The target is an acylphosphatase, a small enzyme, from Candidatus Woesearchaeota archaeon; the sequence shown may be only one domain of it.

Target sequence: MITAQIIINGLVQGVSFRYYTKKTALSLGLTGFVKNLKDGSVEIVVRGNKDNINKLINWCKKGSEQAKVENVKIKEINLIEKFNLFEIRY

The binder is a nanobody, a single antibody domain that meets its target mainly through three loops, CDR1 to CDR3.

Starting binder sequence: QVQLVESGGGLVQAGDSLRLSCAASGRTGRIKTMAWFRQAPGKEREFVAAINTGDGSTYYADSVRGRFTISKDNAKNTVNLRMNSLKSEDTAIYYCAASHIEIYFSPSLLPAYDYWGQGTQVTVSS

Backbone model:
């Protein structure tokens, strides 16, 4: 079990990116959250199995149908917070 | 379609220095991270060092920090690992890896690396 932060840059807000991130994360059994950041990027914090986190990362390279993903950044993090579900945060 | 070829491995004595090189070829323009991993006999492949090709930021595993230096040579499209003060526990096959995403610190997310070299053996005798 690991925790990762994923930052997605591009045309990624207002294109249902967070909705499909949640759908994908839940299908992979991952917990955490996705939120829009003020600079126009999307932040994901996700906890789970390494292989399933990588599948989510691969999905993020393209994102939702209307998204235009320009960059994906990842960092493994240590977080005390535990997540029961995967949620959209505001 | 990226190929990575490591070179510079060999047999050295403890305390010696060695420099590994990783030459990248093919469609390298989308590579955002290059890294070194190593695998000792009977152990899992472990992270050694990484460099972001854009801003040149570097990251190191604790076991090598202060002894190893990762750097890039943009003119030659290569990434180097200078290894100083080598110890017997540094004996391993060293692998170059590359990714299409920016990986700032990810010691355990091997699947995020898209390309891997064949490896070069480093053996440190006492």
């Amino acid at each position: 079990m690991i925790t990762a932060q994923i930052i997605i840059n591009g045309l990624v807000q207002g294109v249902s990116f967070r909705y499909y991130t949640k759908k994908t994360a839940l299908s992979l059994g991952l917990t955490g959250f996705v939120k829009n950041l003020k600079d126009g990027s999307v932040e994901i914090v996700v906890r789970g199995n390494k292989d399933n986190i990588n599948k989510l990362i691969n999905w993020c390279k393209k994102g939702s149908e209307q998204a235009k993903v320009e960059n994906v950044k990842i960092k493994e993090i240590n977080l005390i917070e535990k997540f029961n579900l995967f949620e959209i945060r505001y | 379609q990226v190929q990575l070829v490591e070179s510079g491995g060999g047999l050295v004595q403890a305390g010696d220095s060695l420099r590994l090189s990783c030459a990248a070829s093919g469609r390298t323009g989308r590579i955002k991270t290059m890294a070194w991993f190593r695998q000792a006999p009977g152990k899992e492949r472990e992270f050694v060092a990484a460099i972001n090709t854009g801003d040149g930021s570097t990251y190191y595993a604790d076991s090598v920090r202060g002894r190893f230096t990762i750097s890039k040579d943009n003119a030659k499209n290569t990434v180097n690992l200078r290894m100083n003060s080598l110890k017997s526990e540094d004996t391993a096959i060293y692998y170059c890896a590359a990714s299409h995403i920016e990986i700032y610190f990810s010691p355990s997310l091997l699947p995020a690396y898209d390309y891997w070299g064949q490896g070069t053996q480093v053996t440190v005798s006492s």

Residues are counted straight along each chain, not by an antibody numbering scheme. Every structure and every binding effect described here is computed, not measured.

In the starting design, CDR3 does most of the work. Its residues Glu102, Tyr104 and Phe105 form backbone-to-backbone hydrogen bonds with the target strand that runs from Val72 to Glu76, and Ser108 hydrogen-bonds to the target's Glu76 at the strand's end. Ile101 and Ile103 add greasy contacts, chiefly with the target's Ile74. Further along the loop, Leu109 touches the target's Ile2 and Lys50, Pro111 and Ala112 meet Asn54, and Asp114 pairs with the positive Lys61. From CDR1, Lys32 hydrogen-bonds to the target's Asn71. This is the first working design; each variant below is compared with the working design of its moment.

Variant 1: positions 101 and 108

How would Ile101→Thr together with Ser108→Thr change the binder's engagement with the target? In the working design, Ile101 nestles against the target's Lys61, Val72 and Ile74. Ser108 hydrogen-bonds to the target's Glu76 through both its backbone and its side chain.

Result: The pair is predicted to weaken engagement, so the working design stays. Thr101 keeps only the contact with Val72, while Thr108 holds both hydrogen bonds and also rests against Glu76. A likely reason is that threonine, smaller and more polar than isoleucine, fills the greasy patch less well, though the two swaps are not separated.

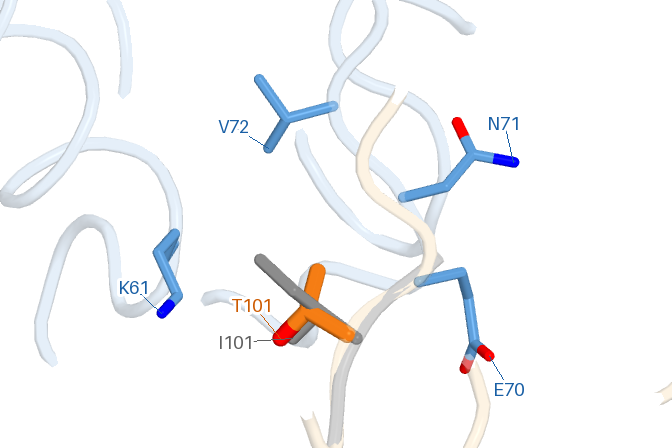
Close-up of Ile101→Thr, the old binder laid onto the new pose, with the old side chain gray, the new one orange and the target's Lys61, Glu70, Asn71 and Val72 blue. Throughout, dashed lines are the polar contacts of just the one model drawn; some don't hold up in repeat predictions, and the text doesn't count them.

Variant 2: position 108

What happens to binding of the target when the binder carries Ser108→Gly? The serine being replaced makes the two hydrogen bonds to the target's Glu76.

Result: Binding probably deteriorates, and the working design is kept. Gly108 loses both hydrogen bonds and only grazes the target's Lys50 and Asn54. Elsewhere, the binder's Glu102 gains a salt bridge with Lys73, which evidently does not compensate. Glycine has no side chain with which to replace serine's polar contact, and that probably contributes.

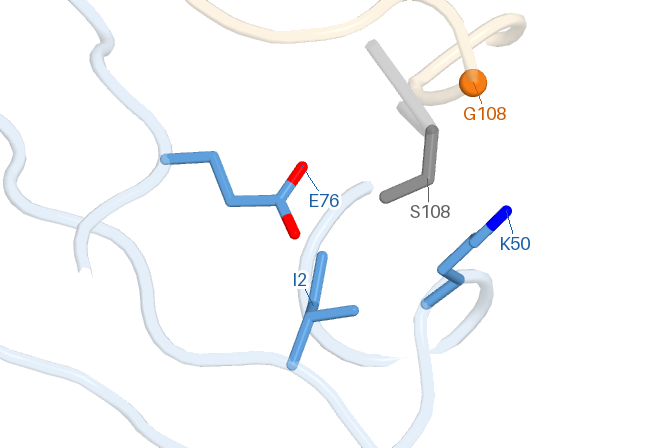
Close-up of Ser108→Gly beside the target's Ile2, Lys50 and Glu76.

Variant 3: position 108

Is Ser108→Leu a gain-of-affinity substitution? Again the swap removes the serine that hydrogen-bonds to the target's Glu76, this time for a larger, greasy residue.

Result: No, it reduces predicted affinity, and by a wide margin; the working design stands. The model finds no reliable placement for Leu108, so there are no new contacts to read. One plausible inference is that leucine cannot replace serine's side-chain hydrogen bond to a charged glutamate.

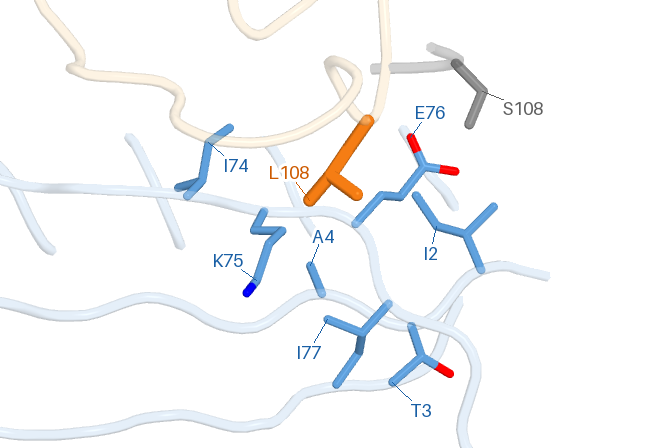
Close-up of Ser108→Leu, the variant laid onto the earlier design's pose, with the target's Ile2, Thr3, Ala4, Ile74, Lys75, Glu76 and Ile77.

Variant 4: positions 102 and 103

Is the binder likely to become stickier toward the target with Glu102→Asp and Ile103→Glu? Glu102 hydrogen-bonds to the target's Asn71, lies against Lys73 and pairs through its backbone with Val72 and Ile74. Ile103 makes a greasy contact with Ile74.

Result: No, it is likely far less sticky, and the working design is unchanged. Neither new residue has a trustworthy position in the model. Putting a charged glutamate where isoleucine met another isoleucine is a probable cost, but the shorter Asp102 may matter too, and this variant cannot divide the blame.

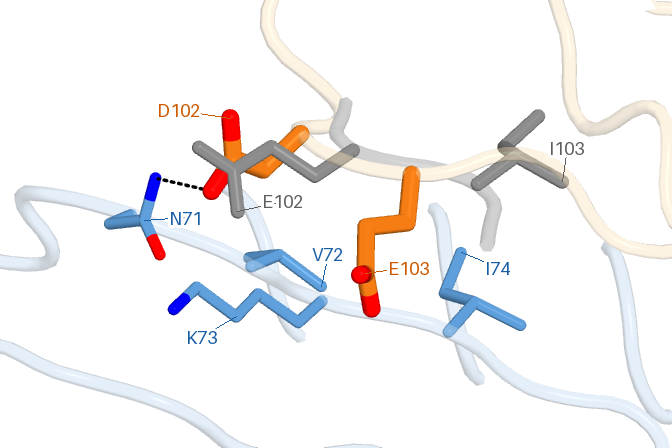
Close-up of Glu102→Asp and Ile103→Glu near the target's Asn71, Val72, Lys73 and Ile74.

Variant 5: positions 102 and 105

Could Glu102→Asp combined with Phe105→Lys weaken the interaction with the target? Glu102 has the contacts just described. Phe105 forms a backbone-to-backbone hydrogen bond with the target's Glu76 and also lies against it.

Result: Yes, it likely weakens it greatly, and the working design carries on. Once more the model gives no dependable pose for either replacement. Lysine's positive charge might have been expected to suit Glu76, so simple charge matching does not explain the drop, and the effects of the two swaps remain entangled.

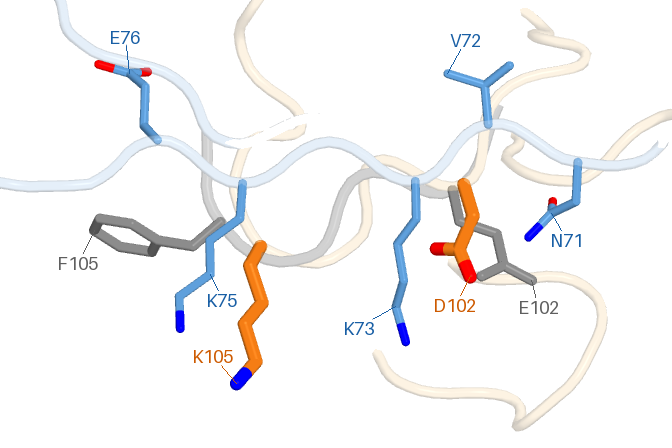
Close-up of Glu102→Asp and Phe105→Lys near the target's Asn71, Val72, Lys73, Lys75 and Glu76.

Variant 6: positions 106 and 108

How would Ser106→Arg with Ser108→Gln change the binder's engagement with the target? Ser106 makes only slight contact with the target's Glu76, whereas Ser108 supplies the two hydrogen bonds to that same residue.

Result: Engagement is predicted to weaken severely, leaving the working design in place. Neither Arg106 nor Gln108 can be placed with any certainty. Both are much bulkier than serine, so crowding is a reasonable guess, but the model shows no contacts that would confirm it or say which swap matters more.

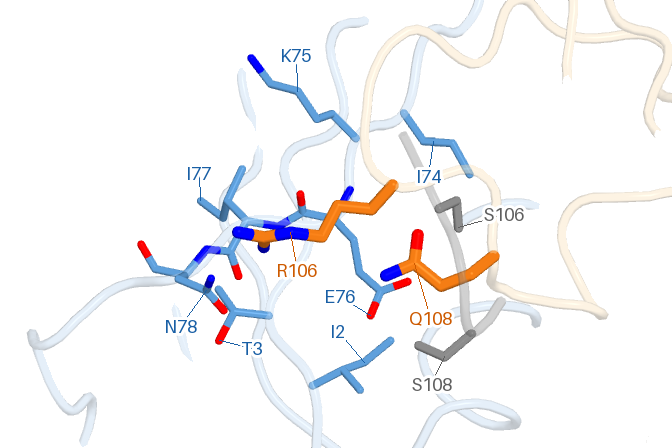
Close-up of Ser106→Arg and Ser108→Gln, the variant laid onto the earlier design's pose, with the target's Ile2, Thr3, Ile74, Lys75, Glu76, Ile77 and Asn78.

Variant 7: position 104

What happens to binding of the target when the binder carries Tyr104→Glu? Tyr104 lies against the target's Lys73 and shares a backbone-to-backbone hydrogen bond with Ile74.

Result: Binding probably improves, and by a large margin, so Glu104 joins the working design. The backbone hydrogen bond to Ile74 remains, and Glu104 now forms salt bridges with both Lys73 and Lys75. Phe105 gives up its side-chain contact with Glu76. The likely reason is charge: a negative side chain suits two neighboring lysines better than a neutral tyrosine does.

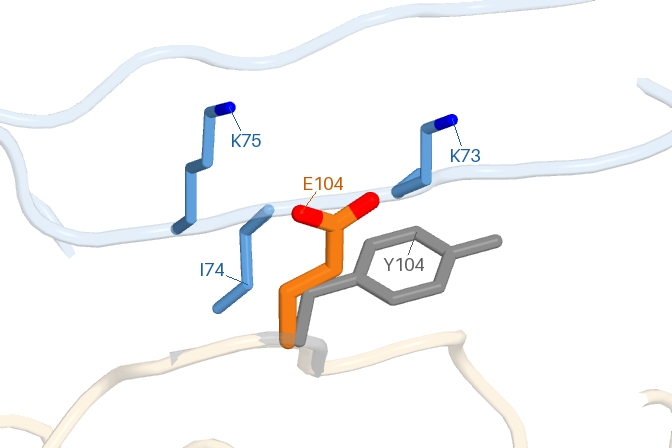
Close-up of Tyr104→Glu beside the target's Lys73, Ile74 and Lys75.

Variant 8: positions 54 and 112

Is Gly54→Leu plus Ala112→Leu a gain-of-affinity substitution? Gly54, in CDR2, has no lasting contact with the target. Ala112, in CDR3, now merely brushes the target's Asn54 and Ile74.

Result: Yes, predicted affinity improves, and both leucines enter the working design. Leu112 settles against the target's Ile57 and Ile74, while Leu54 still has no steady contact. The binder's Ile101 and Ile103 lose their contacts with Ile74. Leucine's larger greasy side chain probably fits this patch better than alanine's, but the pair was tested together, so Leu54 may also contribute.

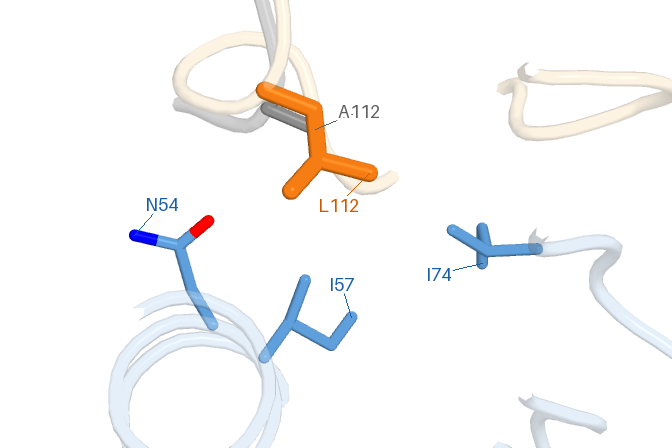
Close-up of Ala112→Leu beside the target's Asn54, Ile57 and Ile74.

Variant 9: position 112

Is Leu112→Phe likely to make the binder stickier toward the target? Leu112 is the newly added residue lying against the target's Ile57 and Ile74.

Result: No, likely far less sticky; Leu112 stays in the working design. Phe112 actually touches more of the target, adding Ile53 and Asn54, and Asp114 gains a salt bridge with Lys61. Yet Glu104 loses its salt bridge with Lys75, Phe105 its backbone hydrogen bond with Glu76, and Pro107 its contact with Glu76. The bulkier ring may disturb the rest of the loop.

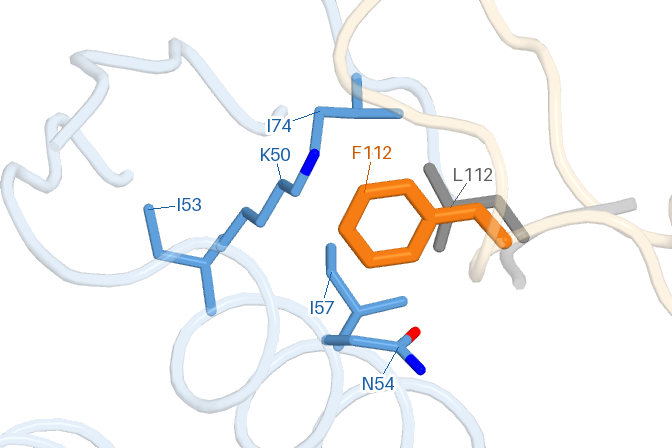
Close-up of Leu112→Phe with the target's Lys50, Ile53, Asn54, Ile57 and Ile74.

Variant 10: positions 32 and 112

Could Lys32→Arg alongside Leu112→Phe weaken the interaction with the target? The side chain of Lys32 now hydrogen-bonds to the target's Asn71 and to the backbone of Glu70. Leu112 rests on Ile57 and Ile74.

Result: Yes, it likely weakens it, and the working design does not change. Arg32 keeps the bond to Asn71 but not the one to Glu70. Phe112 again reaches Ile53 and Asn54, and again the contacts of Glu104 with Lys75 and of Phe105 and Pro107 with Glu76 disappear. Phenylalanine's bulk remains a plausible cause, with Arg32's share unknown.

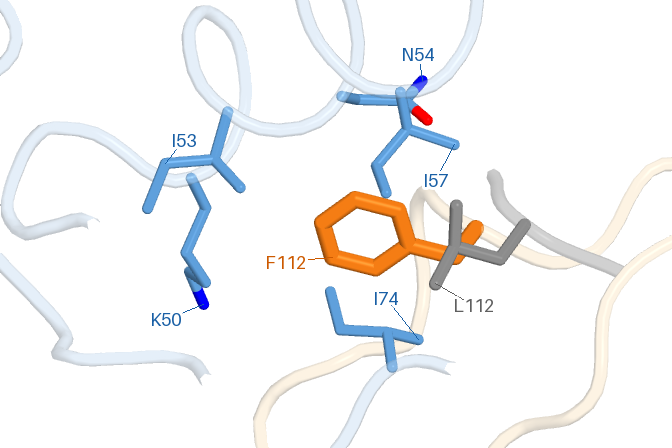
Close-up of Leu112→Phe, from the variant that also carries Lys32→Arg, with the target's Lys50, Ile53, Asn54, Ile57 and Ile74.

Variant 11: position 108

How would Ser108→Gly, now made in the improved working design, change the binder's engagement with the target? Here Ser108 touches the target's Ile2 as well as making both hydrogen bonds to Glu76.

Result: It is predicted to weaken engagement by a large margin, so serine stays. Gly108 retains the backbone hydrogen bond to Glu76 but loses the side-chain one and the contact with Ile2. Ile101 regains Ile74, apparently too little to make up for it. Since the backbone bond survives, the missing side chain is the likelier cause.

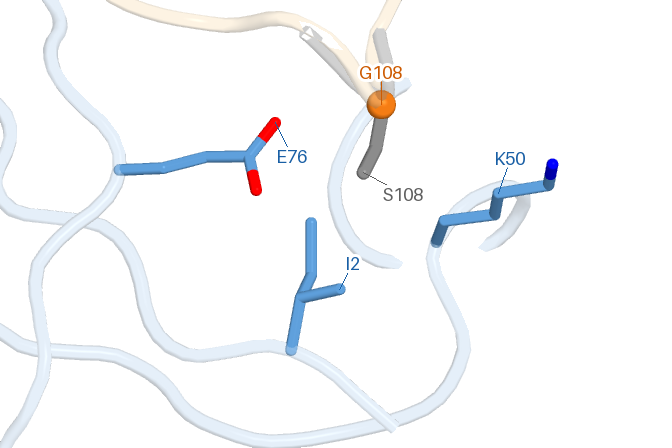
Close-up of Ser108→Gly in the improved design, with the target's Ile2, Lys50 and Glu76.

Variant 12: positions 34 and 112

What happens to binding of the target when the binder carries Met34→Val and Leu112→Phe? Met34, in CDR1, has no steady contact with the target. Leu112 makes its usual greasy contacts with Ile57 and Ile74.

Result: Binding probably deteriorates, and the working design holds. Val34 stays clear of the target, and Phe112 spreads over Ile53, Asn54, Ile57 and Ile74. This time Leu109 shifts its contacts, leaving Ile2 and Lys50 for Ile74. Extra bulk at 112 may again cost contacts elsewhere in the loop, though Val34 could also play a part.

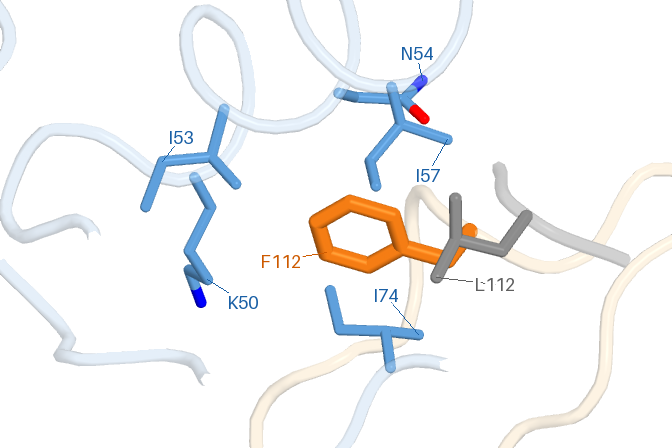
Close-up of Leu112→Phe, from the variant that also carries Met34→Val, with the target's Lys50, Ile53, Asn54, Ile57 and Ile74.

Variant 13: position 102

Is Glu102→His a gain-of-affinity substitution? Glu102 hydrogen-bonds to the target's Asn71, lies against Asn71 and Lys73, and pairs through its backbone with Val72 and Ile74.

Result: No, it reduces predicted affinity, and Glu102 remains. His102 keeps the backbone pairing and the contact with Lys73 but loses Asn71 altogether. The likely cost is that lost polar contact, perhaps along with the negative charge that suited nearby Lys73.

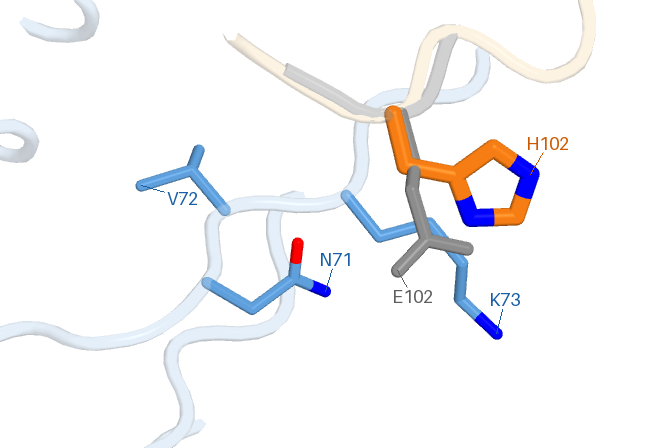
Close-up of Glu102→His beside the target's Asn71, Val72 and Lys73.

Variant 14: positions 108 and 112

Is the binder likely to become stickier toward the target with Ser108→Gly and Leu112→Phe together? Ser108 holds the target's Glu76 and touches Ile2; Leu112 covers Ile57 and Ile74.

Result: No, likely far less sticky, and neither swap is kept. Gly108 is left with a faint touch on Lys50. Phe112 makes its broader set of contacts, but those of Glu104 with Lys75 and of Phe105 and Pro107 with Glu76 are lost. Each swap also lowers the prediction when made alone, so a poor pairing is unsurprising.

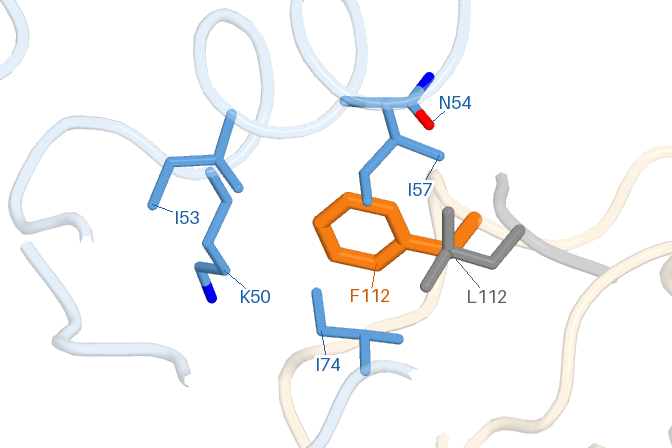
Close-up of Leu112→Phe, from the variant that also carries Ser108→Gly, with the target's Lys50, Ile53, Asn54, Ile57 and Ile74.

Variant 15: position 108

Could Ser108→Tyr weaken the interaction with the target? The serine still contributes its two hydrogen bonds to the target's Glu76 and its contact with Ile2.

Result: Yes, it likely weakens it, so the working design keeps Ser108. Tyr108 lies against Ile2 and Glu76 and preserves the backbone hydrogen bond, and Leu109 gains one of its own to Glu76. What goes missing is the side-chain hydrogen bond, which tyrosine's added surface seemingly does not replace.

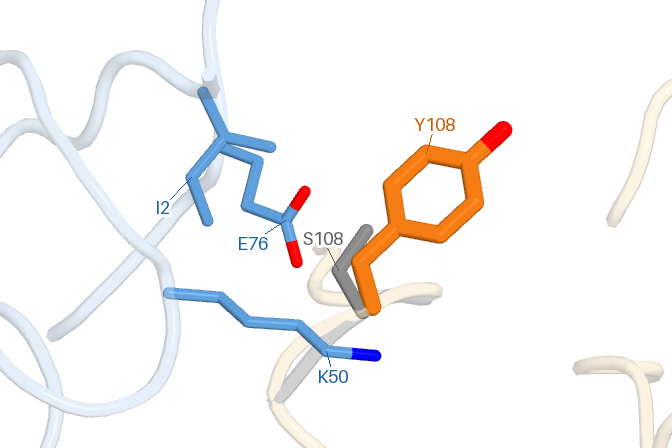
Close-up of Ser108→Tyr beside the target's Ile2, Lys50 and Glu76.

Variant 16: position 114

How would Asp114→Glu change the binder's engagement with the target? Asp114 now sits near the target's Lys61 with only marginal contact.

Result: Engagement is predicted to stay about the same, and the working design keeps Asp114. Glu114 does form a salt bridge with Lys61, and Ser106 gains contact with Glu76, yet neither brings a visible benefit. The contacts alone do not explain why; both residues carry the same negative charge.

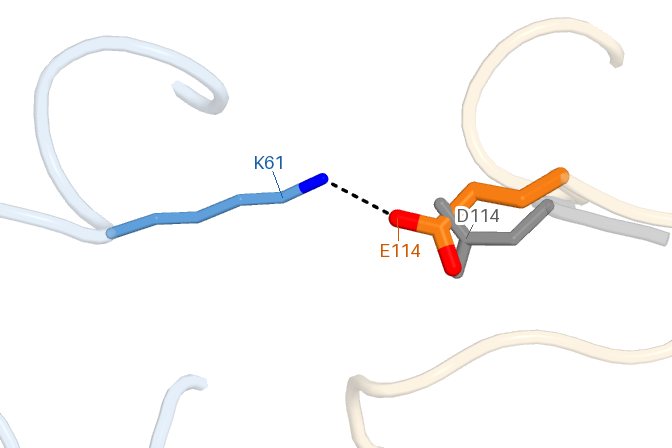
Close-up of Asp114→Glu beside the target's Lys61.

Variant 17: position 105

What happens to binding of the target when the binder carries Phe105→Asp? In the working design, Phe105 meets the target through a backbone-to-backbone hydrogen bond with Glu76.

Result: Binding probably deteriorates, and Phe105 stays. Asp105 keeps that hydrogen bond, while Leu109 loses its contact with Lys50. A likely reason is repulsion, since the swap brings a negative side chain close to the negative Glu76.

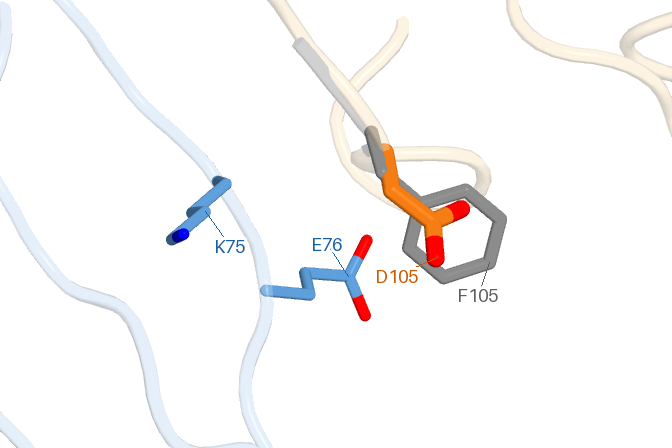
Close-up of Phe105→Asp beside the target's Lys75 and Glu76.

The best design overall

The best design is the working design that came out of variant 8. It carries Tyr104→Glu, Gly54→Leu and Ala112→Leu, and it is predicted to bind far better than the start.

Final binder sequence: QVQLVESGGGLVQAGDSLRLSCAASGRTGRIKTMAWFRQAPGKEREFVAAINTLDGSTYYADSVRGRFTISKDNAKNTVNLRMNSLKSEDTAIYYCAASHIEIEFSPSLLPLYDYWGQGTQVTVSS

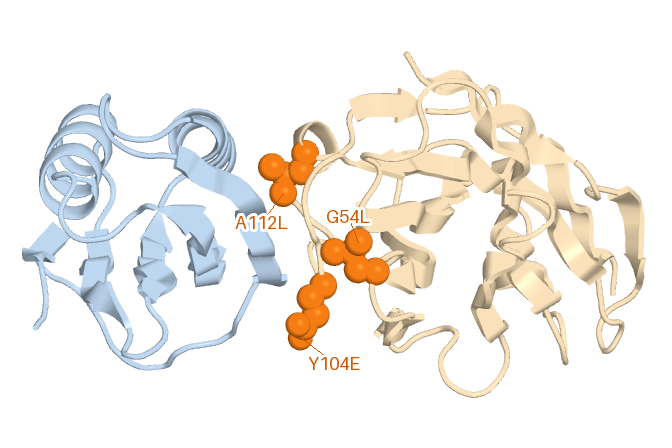
The whole final complex, target pale blue and binder pale orange, with the side chains that differ from the start shown as orange spheres.

What this target wants from a binder

The predictions favor a CDR3 that lies along the target strand from Val72 to Glu76 and matches its side chains in turn. Position 104 wants a negative side chain facing Lys73 and Lys75; this is the clearest gain, because the swap was made alone. Position 102 favors glutamate, which reaches Asn71 and Lys73. Histidine is predicted to be worse there, and aspartate appeared only in poor pairs.

Position 108 favors a small polar serine at Glu76. Glycine, leucine and tyrosine all lower the prediction when tried alone, and keeping the backbone hydrogen bond is not enough. At 105, avoid aspartate near Glu76; lysine was tried only in a pair.

Position 112 favors a mid-sized greasy residue against Ile57 and Ile74. Leucine arrived in a winning pair, so its own share is uncertain, but phenylalanine is predicted to be worse alone and in every pair tried. Position 101 probably also prefers a greasy residue, on the weaker evidence of one double swap. At 114, aspartate and glutamate look interchangeable.

The broader lesson is to judge the whole loop: a larger side chain can add contacts where it sits and still lose more valuable ones nearby.